A lysine on a loop, flanked by glycine and alanine, was the most distinctive residue of this site on a NUDIX domain-containing protein from Actinomycetes. The site continued across largely hydrophobic strands to a helix bearing a glutamate and a glutamine.

The target sequence was: MDDPKRVRTASVLLVDVQGRLLLQLRDGKAPVGPNKWAIPGGYINPGETPEFAAQRELREETGLVATNASFGLFWHGLRTFSNALGHAEWNVYCAATQAKQEDVVLGEGAAMVFLSPPEIDQLPLVENARYFVRKFLNSAHYQRLRTHR

The starting antibody Fv was: VH: DVQLQESGPSLVKPSQTLSLTCSVTGDSIRSDSWSWIRKFPGNRLEYMGYVDKDDSTYYNPSLKSRISITRDTSKNQYYLDLNSVTTEDTATYYCANFQLEYWGQGTLVTVSA VL: DIVLTQSPATLSVTPGNSVSLSCRASQSISLLVHWYQQKSHESPRLLIKFRNQLHSGIPSRFSGSGSGTDFTLSINSVETEDFGMYFCQQALFTLYTFGGGTKLEIK

Predicted complex (target, then binder):
């Protein structure tokens, strides 16, 4: 990484037994993307692996865990979105869950909701979520996870 | 402690521009996004649109290009302009924050020749 | 646009009885429904957000349920201060839409 101010992020595309994705509605006070929908995740702390950070952020924001065999990397790379400062390293994981909406403990934002692909298609997503969610829903990763038992 | 108050004319003639002000106290308008809603005779509520923290806007397609929502952070106010009004624009107009938790008291605007 | 259909249009009730007000969406809005009360000459008052989250300061006799397309606002033991209009609102899609309202009136 050549930019000393580059941030590193980790996030999780969590898929339930109905094929819905868990997404966060950011509240009106959020510094980035207020009142828009985002993928659960956050910054990677010094000394953390991206995998550990993704799992930590998921638990902190939702109360859910994704440490099962379905957990895997969906997308890794450098990409700049208009809603980020400088270049960012994105580590986007995916996993299946048996969790239900009532199992979610909202740790951040206005809401944390399992949403179906038709519902997601009409959402005001933050730019990075729009990019990754659209790629994910058209991916083999998603097809495999939505049939996971 | 957040309070919103609408102000502006109560009577507007057809083809004129309806202009309303929302004054916000108890919080900075920089800290949220801000909406206009109207209630027609007969109790039908219509969401008109909002202005965001970066001054970007969203407008109800039914109002097309007739609507403009702007803000002035130095006065802690935001504004509604609705062009080319007709009698069908007669309604009580409300300002509110984006999540519709805080509402102004409403102002009735009658459009009449 | 997402159409919200509220029923009944008018509901007459004796104070002390319980009621349920219906809101049906033209397509799934998941759990993203809010409920408002509006009394004569007042602004709307947020009662319930996100289907079942009671807003601060709202009496516990108000509750909400449902998911997808069918939602219910329940008022346990209606009090005289509860008479007025009730609106549902969907908050899933960018263009917020409201139901046509249910008028709760004294029987």
């Amino acid at each position: 990484m050549d930019d000393p101010k580059r941030v590193r992020t980790a996030s999780v595309l969590l898929v339930d037994v109905q094929g819905r994705l868990l997404l966060q509605l950011r509240d009106g006070k959020a510094p980035v993307g207020p009142n828009k929908w985002a993928i659960p995740g956050g910054y990677i702390n010094p000394g953390e692996t991206p995998e550990f950070a993704a799992q930590r952020e998921l638990r902190e924001e939702t109360g859910l865990v994704a440490t099962n065999a379905s957990f895997g990397l969906f997308w890794h790379g450098l990409r700049t979105f208009s809603n980020a400062l400088g270049h960012a390293e994105w580590n986007v994981y995916c996993a299946a869950t048996q969790a239900k909406q009532e199992d979610v403990v909202l740790g951040e934002g206005a809401a944390m909701v399992f949403l179906s692909p038709p519902e997601i298609d009409q959402l005001p997503l933050v730019e990075n979520a729009r990019y990754f969610v659209r790629k994910f829903l058209n991916s083999a990763h998603y097809q495999r996870l939505r049939t996971h038992r | 402690d957040v309070q919103l108050q609408e102000s502006g004319p109560s009577l507007v003639k057809p083809s004129q521009t309806l202009s309303l002000t929302c004054s916000v106290t108890g919080d900075s308008i920089r800290s949220d996004s801000w909406s206009w809603i109207r209630k027609f005779p007969g109790n039908r509520l219509e969401y008109m649109g909002y202005v965001d923290k970066d001054d970007s806007t969203y407008y109800n397609p039914s109002l097309k290009s007739r609507i403009s929502i702007t803000r002035d952070t130095s006065k802690n106010q935001y504004y509604l302009d609705l062009n080319s009004v007709t009698t069908e624009d007669t309604a009580t107009y409300y300002c509110a924050n984006f999540q519709l938790e805080y509402w102004g008291q409403g102002t009735l605007v009658t459009v009449s020749a | 646009d997402i159409v919200l259909t509220q029923s009944p249009a008018t509901l007459s009730v004796t104070p002390g009885n319980s009621v349920s007000l219906s809101c049906r969406a033209s397509q799934s809005i998941s759990l993203l429904v809010h409920w408002y009360q509006q009394k004569s000459h007042e602004s709307p008052r947020l009662l319930i957000k996100f289907r079942n989250q009671l807003h601060s300061g709202i009496p516990s006799r108000f509750s909400g349920s449902g998911s997808g397309t069918d939602f219910t606002l329940s008022i346990n033991s209606v009090e005289t201060e509860d008479f007025g209009m009730y609106f549902c609102q969907q908050a899933l899609f960018t263009l917020y839409t409201f139901g046509g309202g249910t008028k709760l009136e004294i029987k």

All structures and outcomes here were computed predictions, untested by experiment. Numbering is sequential along each chain; antibody residues carry VH or VL, and the rest belong to the target.

At the start, VH Asp27 formed a salt bridge with that lysine, Lys29, and VH held the surrounding loop, while VL covered the hydrophobic strands and the helix.

The first step mutated VL Phe93 to Leu in CDR-L3, and the predicted effect was positive. Leucine rested against Gln122 as the ring had. Elsewhere, VH Lys53 gained a hydrogen bond to the Lys29 backbone, while VL Leu32 lost contact with Val113 and VL Leu92 with Glu119. These shifts did not clearly explain the gain, but the mutation was kept.

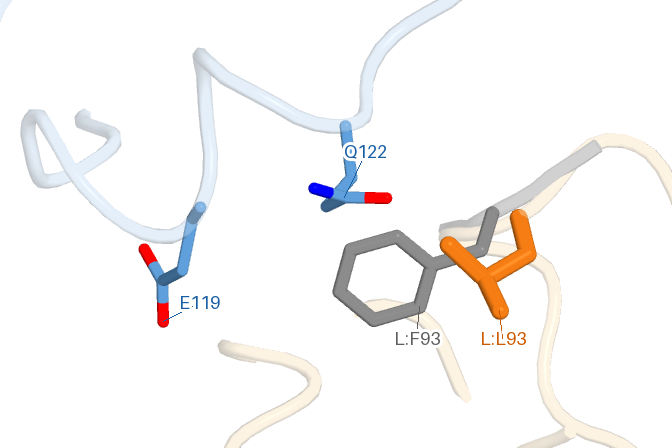
VL Phe93 to Leu near Glu119 and Gln122, with the old side chain gray, the new one orange and target residues blue. The close-ups each come from a single predicted structure, whose polar contacts are dashed; the text counts only contacts that most of the models share.

Next door, VL Leu92 to Phe made the modelled interaction stronger and was also kept. Leucine had by then reached only Leu123, whereas phenylalanine lay across Glu119, Gln122 and Leu123. Broader coverage of the helix end probably outweighed the loss of a backbone hydrogen bond between VL Ser30 and Glu119.

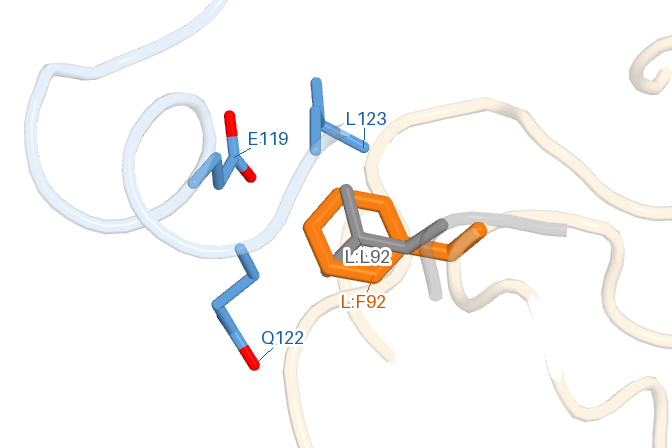
VL Leu92 to Phe, with Glu119, Gln122 and Leu123.

In CDR-H2, VH Lys53 to Arg left predicted binding about the same and was not adopted. Both basic side chains bonded to the Ala30 backbone and leaned on Pro34. A new hydrogen bond from VH Gln99 to Asn35 brought no evident benefit.

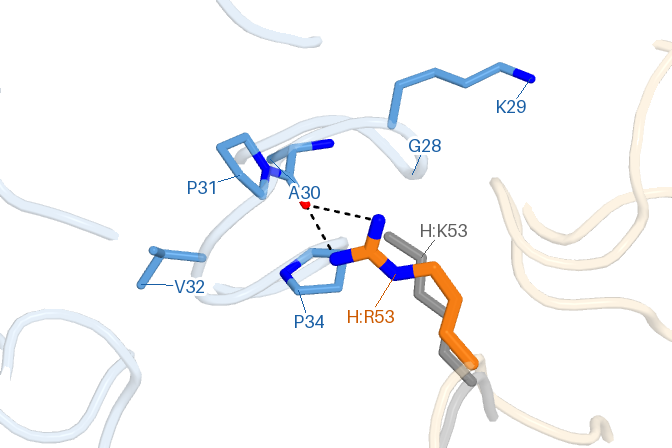
VH Lys53 to Arg beside the target loop from Gly28 to Pro34.

With VL Leu32 to Trp in CDR-L1, the antibody was predicted to bind far worse than the best design so far. Leucine had sat against Trp37, and the variant could not be placed reliably on the target. The indole may have been too bulky for that space, and leucine stayed.

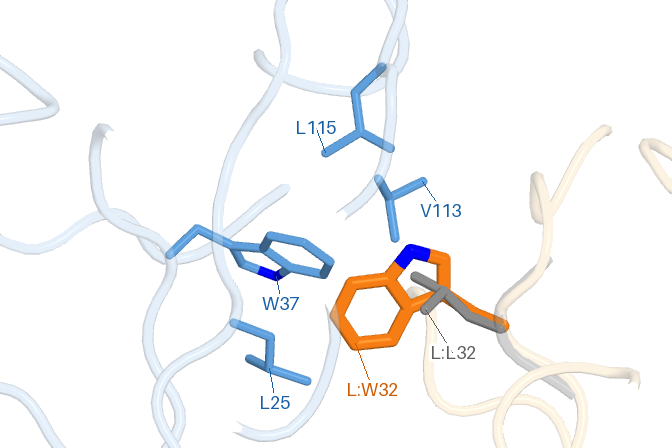
VL Leu32 to Trp, overlaid on the earlier design's pose, with Leu25, Trp37, Val113 and Leu115.

VH Ser31 to Gly, in CDR-H1, had a neutral predicted effect and was set aside. The serine's hydrogen bond to Lys29 disappeared, leaving glycine just grazing Gly28 and Lys29, while VH Gln99 again bonded to Asn35.

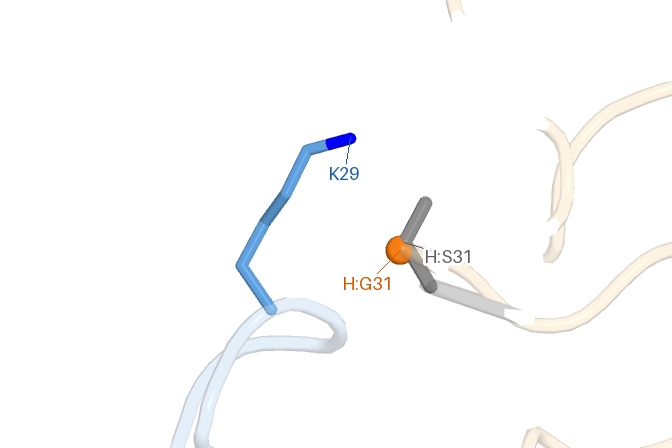
VH Ser31 to Gly near Lys29.

VH Ser31 to Thr likewise left the modelled interaction much as it was, and serine remained. Despite its hydroxyl, threonine did not reproduce the bond to Lys29 and only brushed the loop, suggesting that this bond contributed little.

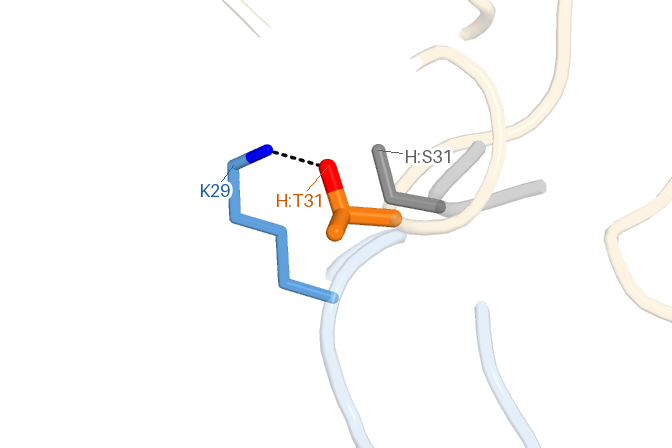
VH Ser31 to Thr beside Lys29.

The next step, VL Phe50 to Val in CDR-L2, made no real difference to predicted binding and was not retained. The ring had covered Leu25, Ala110 and Ala111; valine reached only Ala111, and the bond from VH Ser31 to Lys29 also went. The contacts did not explain why these losses cost so little.

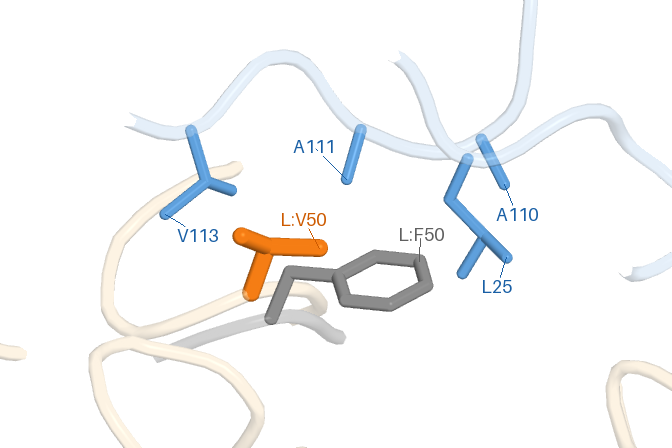
VL Phe50 to Val, with Leu25, Ala110, Ala111 and Val113.

For VH Ser31 to Arg, the predicted effect was again neutral, so serine stayed. Arginine gave up the hydrogen bond and scarcely met Gly28 or Lys29. The tolerance of such different side chains suggested a position at the rim of the interface.

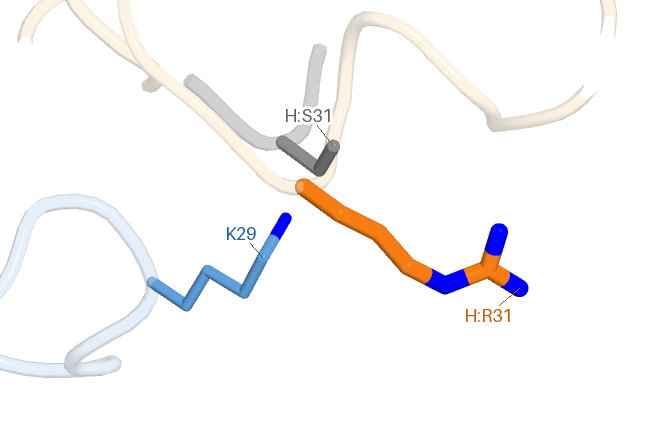
VH Ser31 to Arg, shown with Lys29.

Back in CDR-L3, VL Phe92 to Tyr weakened the modelled interaction and was dropped. Tyrosine preserved the packing against Glu119, Gln122 and Leu123 and even added hydrogen bonds to the Glu119 backbone and to Gln122. The contacts alone did not account for the result; perhaps those bonds failed to repay the cost of stripping water from the hydroxyl.

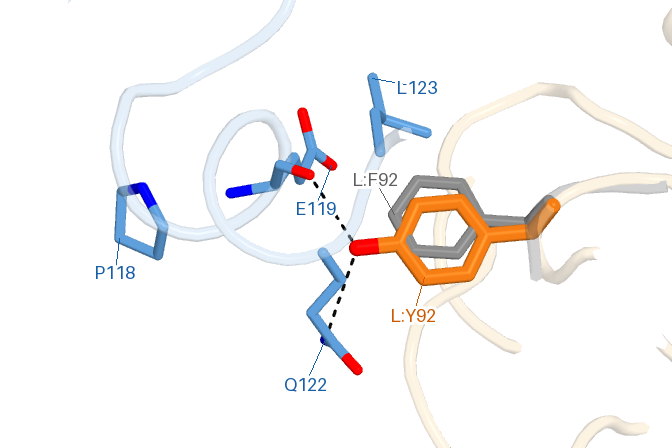
VL Phe92 to Tyr, with Pro118, Glu119, Gln122 and Leu123.

VL Ser28 to His, in CDR-L1, had a negative predicted effect and was discarded. Serine had hydrogen-bonded to Glu119, which histidine hardly contacted. A short hydroxyl side chain apparently suited the distance to the glutamate better than an imidazole did.

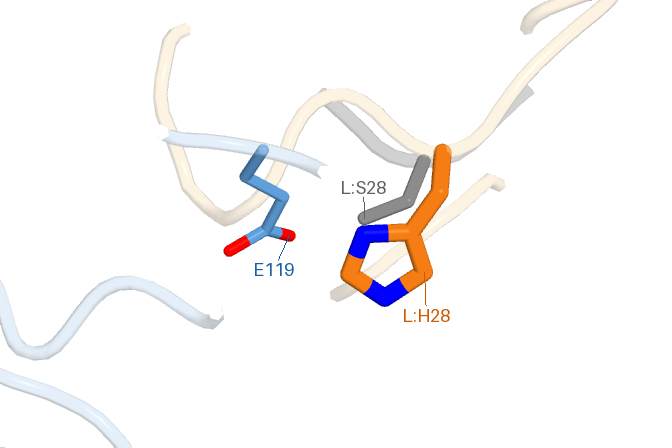
VL Ser28 to His near Glu119.

The neighbouring mutation, VL Gln27 to His, gave a design predicted to bind worse, so glutamine remained. Its flexible amide had bonded to Gln122, whereas histidine found no lasting partner. Unlike the bond from VH Ser31, these polar contacts with the helix seemed to matter.

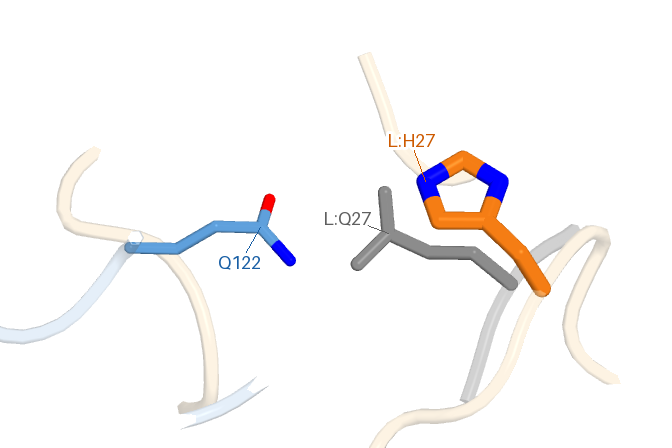
VL Gln27 to His near Gln122.

One step combined VH Asp27 to Glu, VH Lys53 to Arg and VL Phe92 to Asn, and the predicted effect was strongly negative. The original residues had supplied the Lys29 salt bridge, contacts with Ala30 and Pro34, and packing at the helix end. No dependable binding arrangement emerged, and the set was rejected. Since the arginine alone had been neutral, suspicion fell on the longer acid or the lost ring, but neither was isolated.

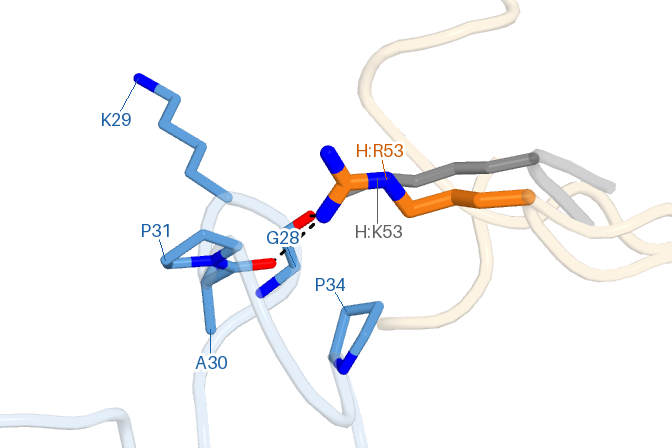
VH Lys53 to Arg, with Gly28, Lys29, Ala30, Pro31 and Pro34.

In CDR-H3, VH Phe98 to His strengthened the modelled interaction and joined the best design so far. Both rings lay against Asn35, so the contacts offered no direct explanation. A smaller, polar ring was plausibly a better neighbour for that amide.

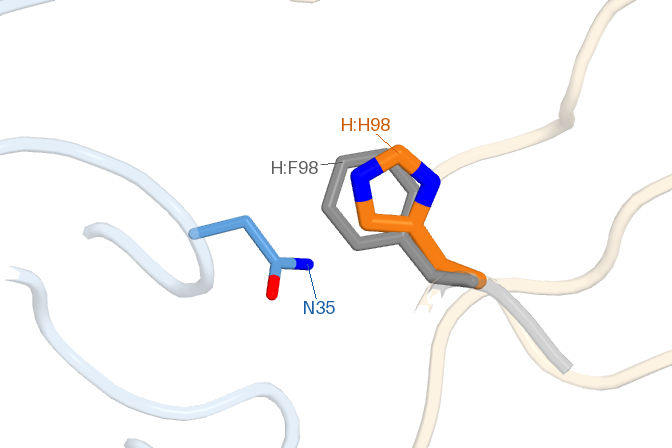
VH Phe98 to His beside Asn35.

A variant carrying VH Ser31 to Val, VL Ser28 to Gly and VL Leu31 to Tyr was predicted to bind worse and went no further. The serines' hydrogen bonds to Lys29 and Glu119 were lost. Tyrosine kept the leucine's contacts with Gln101 and Val113, adding Ala111 and a bond to the Met112 backbone. Nearby, VL Leu32 regained Val113, VL Phe92 traded Gln122 for Leu115, and VL Leu93 met Gln122. Earlier steps made the missing Glu119 bond a plausible cause, although the mutations could not be separated.

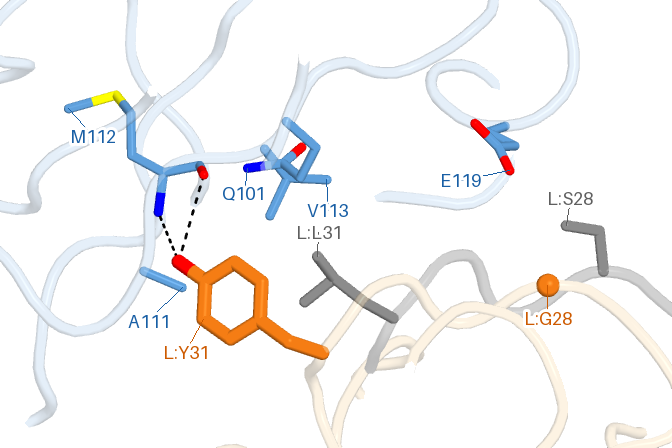
VL Leu31 to Tyr and VL Ser28 to Gly, with Gln101, Ala111, Met112, Val113 and Glu119.

After VL Leu31 to Ser, the modelled interaction became much weaker, and leucine was retained. It had fitted against Gln101 and Val113, while serine merely skimmed Val113. The small polar side chain probably left this patch poorly covered.

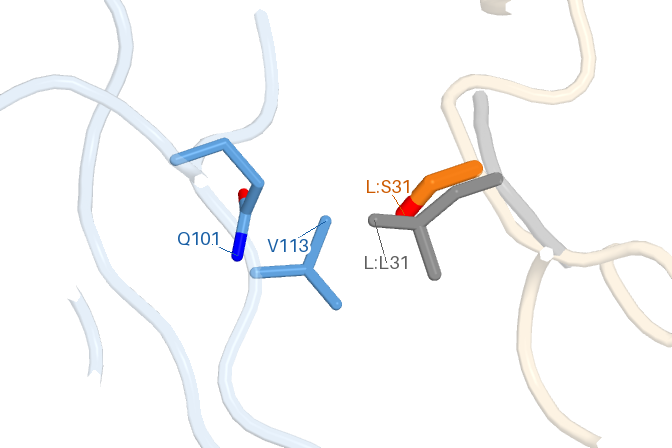
VL Leu31 to Ser, with Gln101 and Val113.

In CDR-H2, VH Lys53 to Arg, VH Asp54 to Asn and VH Asp55 to Gly together had a positive predicted effect, and all were carried forward. Arginine kept the lysine's Lys29 backbone bond and Pro34 contact, lost the Ala30 bond, and added packing along Lys29 and Pro31. Neither aspartate had engaged the target steadily; the asparagine just grazed Pro31 and Pro34, and the glycine made no persistent contact.

Around them, VH Asp32 settled against Lys29, VH Ser33 bonded to the Gly28 backbone and VH Asp52 met Pro34, while VH Ser31 lost its bond to Lys29. Arginine alone had been neutral in an earlier design, so shedding the acids or loosening the backbone may have helped the CDR seat itself, but no single mutation could take the credit.

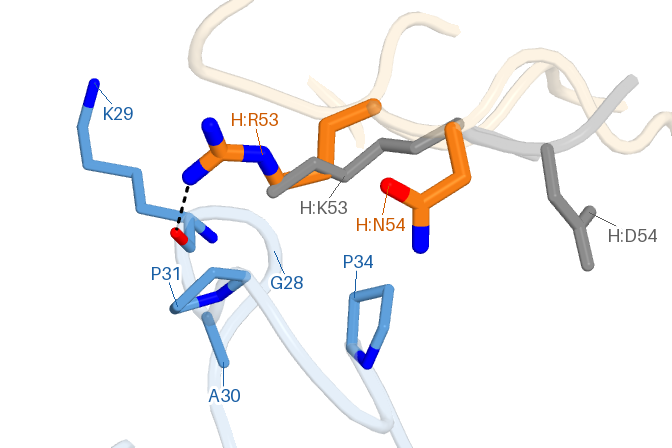
VH Lys53 to Arg and VH Asp54 to Asn, with Gly28, Lys29, Ala30, Pro31 and Pro34.

From there, VH Arg53 to Glu produced a design predicted to bind far worse, and arginine stayed. Glutamate held only Pro34. VH Ser33 lost its Gly28 bond, VH Asp52 left Pro34, and VH Asp32 slid from Lys29 to Gly28. New contacts from VH Gln99 to Asn35 and VL Thr94 to Pro124 did not compensate. Unlike lysine or arginine, a carboxylate could not donate hydrogen bonds to backbone carbonyls, which probably loosened the hold on the loop.

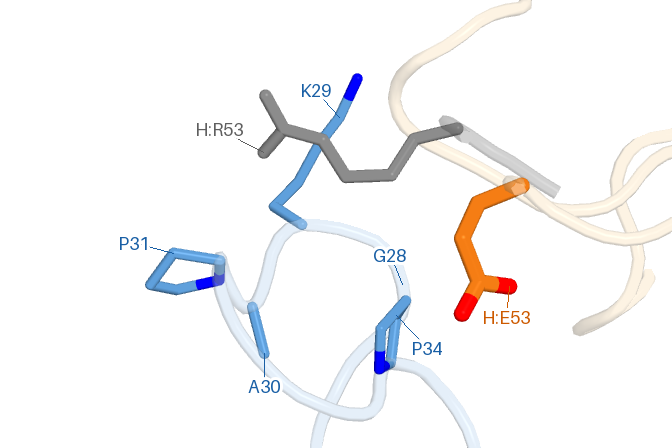
VH Arg53 to Glu, with Gly28, Lys29, Ala30, Pro31 and Pro34.

The best design overall carried VH Arg53, VH Asn54, VH Gly55, VH His98, VL Phe92 and VL Leu93. It was predicted to bind far better than the start, with a confidently modelled interface.

Its sequence was: VH: DVQLQESGPSLVKPSQTLSLTCSVTGDSIRSDSWSWIRKFPGNRLEYMGYVDRNGSTYYNPSLKSRISITRDTSKNQYYLDLNSVTTEDTATYYCANHQLEYWGQGTLVTVSA VL: DIVLTQSPATLSVTPGNSVSLSCRASQSISLLVHWYQQKSHESPRLLIKFRNQLHSGIPSRFSGSGSGTDFTLSINSVETEDFGMYFCQQAFLTLYTFGGGTKLEIK

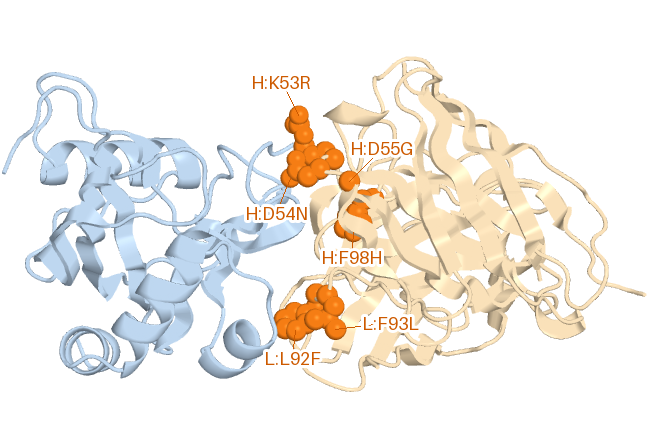
The whole final complex, with the target pale blue, the antibody pale orange and side chains that differ from the start as orange spheres.

On the loop side, the predictions favored acids around Lys29, where VH Asp27 and VH Asp32 ended in salt bridges, and a long, basic hydrogen-bond donor at VH position 53, best as arginine alongside VH Asn54 and VH Gly55. At Asn35 they preferred the polar ring of VH His98, which, like VH Ser33, hydrogen-bonded to it in the final model. Over the strands they favored medium-sized hydrophobic side chains, with VL Leu31 against Val113 and VL Leu32 against Trp37. At the helix they favored the plain aromatic ring of VL Phe92, supported by bonds from VL Gln27 to Gln122 and VL Ser28 to Glu119, with leucine preferred to phenylalanine at VL position 93.

VH position 31 was permissive, and VL position 50 tolerated valine. The changes to avoid, as modelled, were glutamate at VH position 53 and, in VL, serine at 31, tryptophan at 32, histidine at 27 or 28, and a hydroxyl on the ring at 92.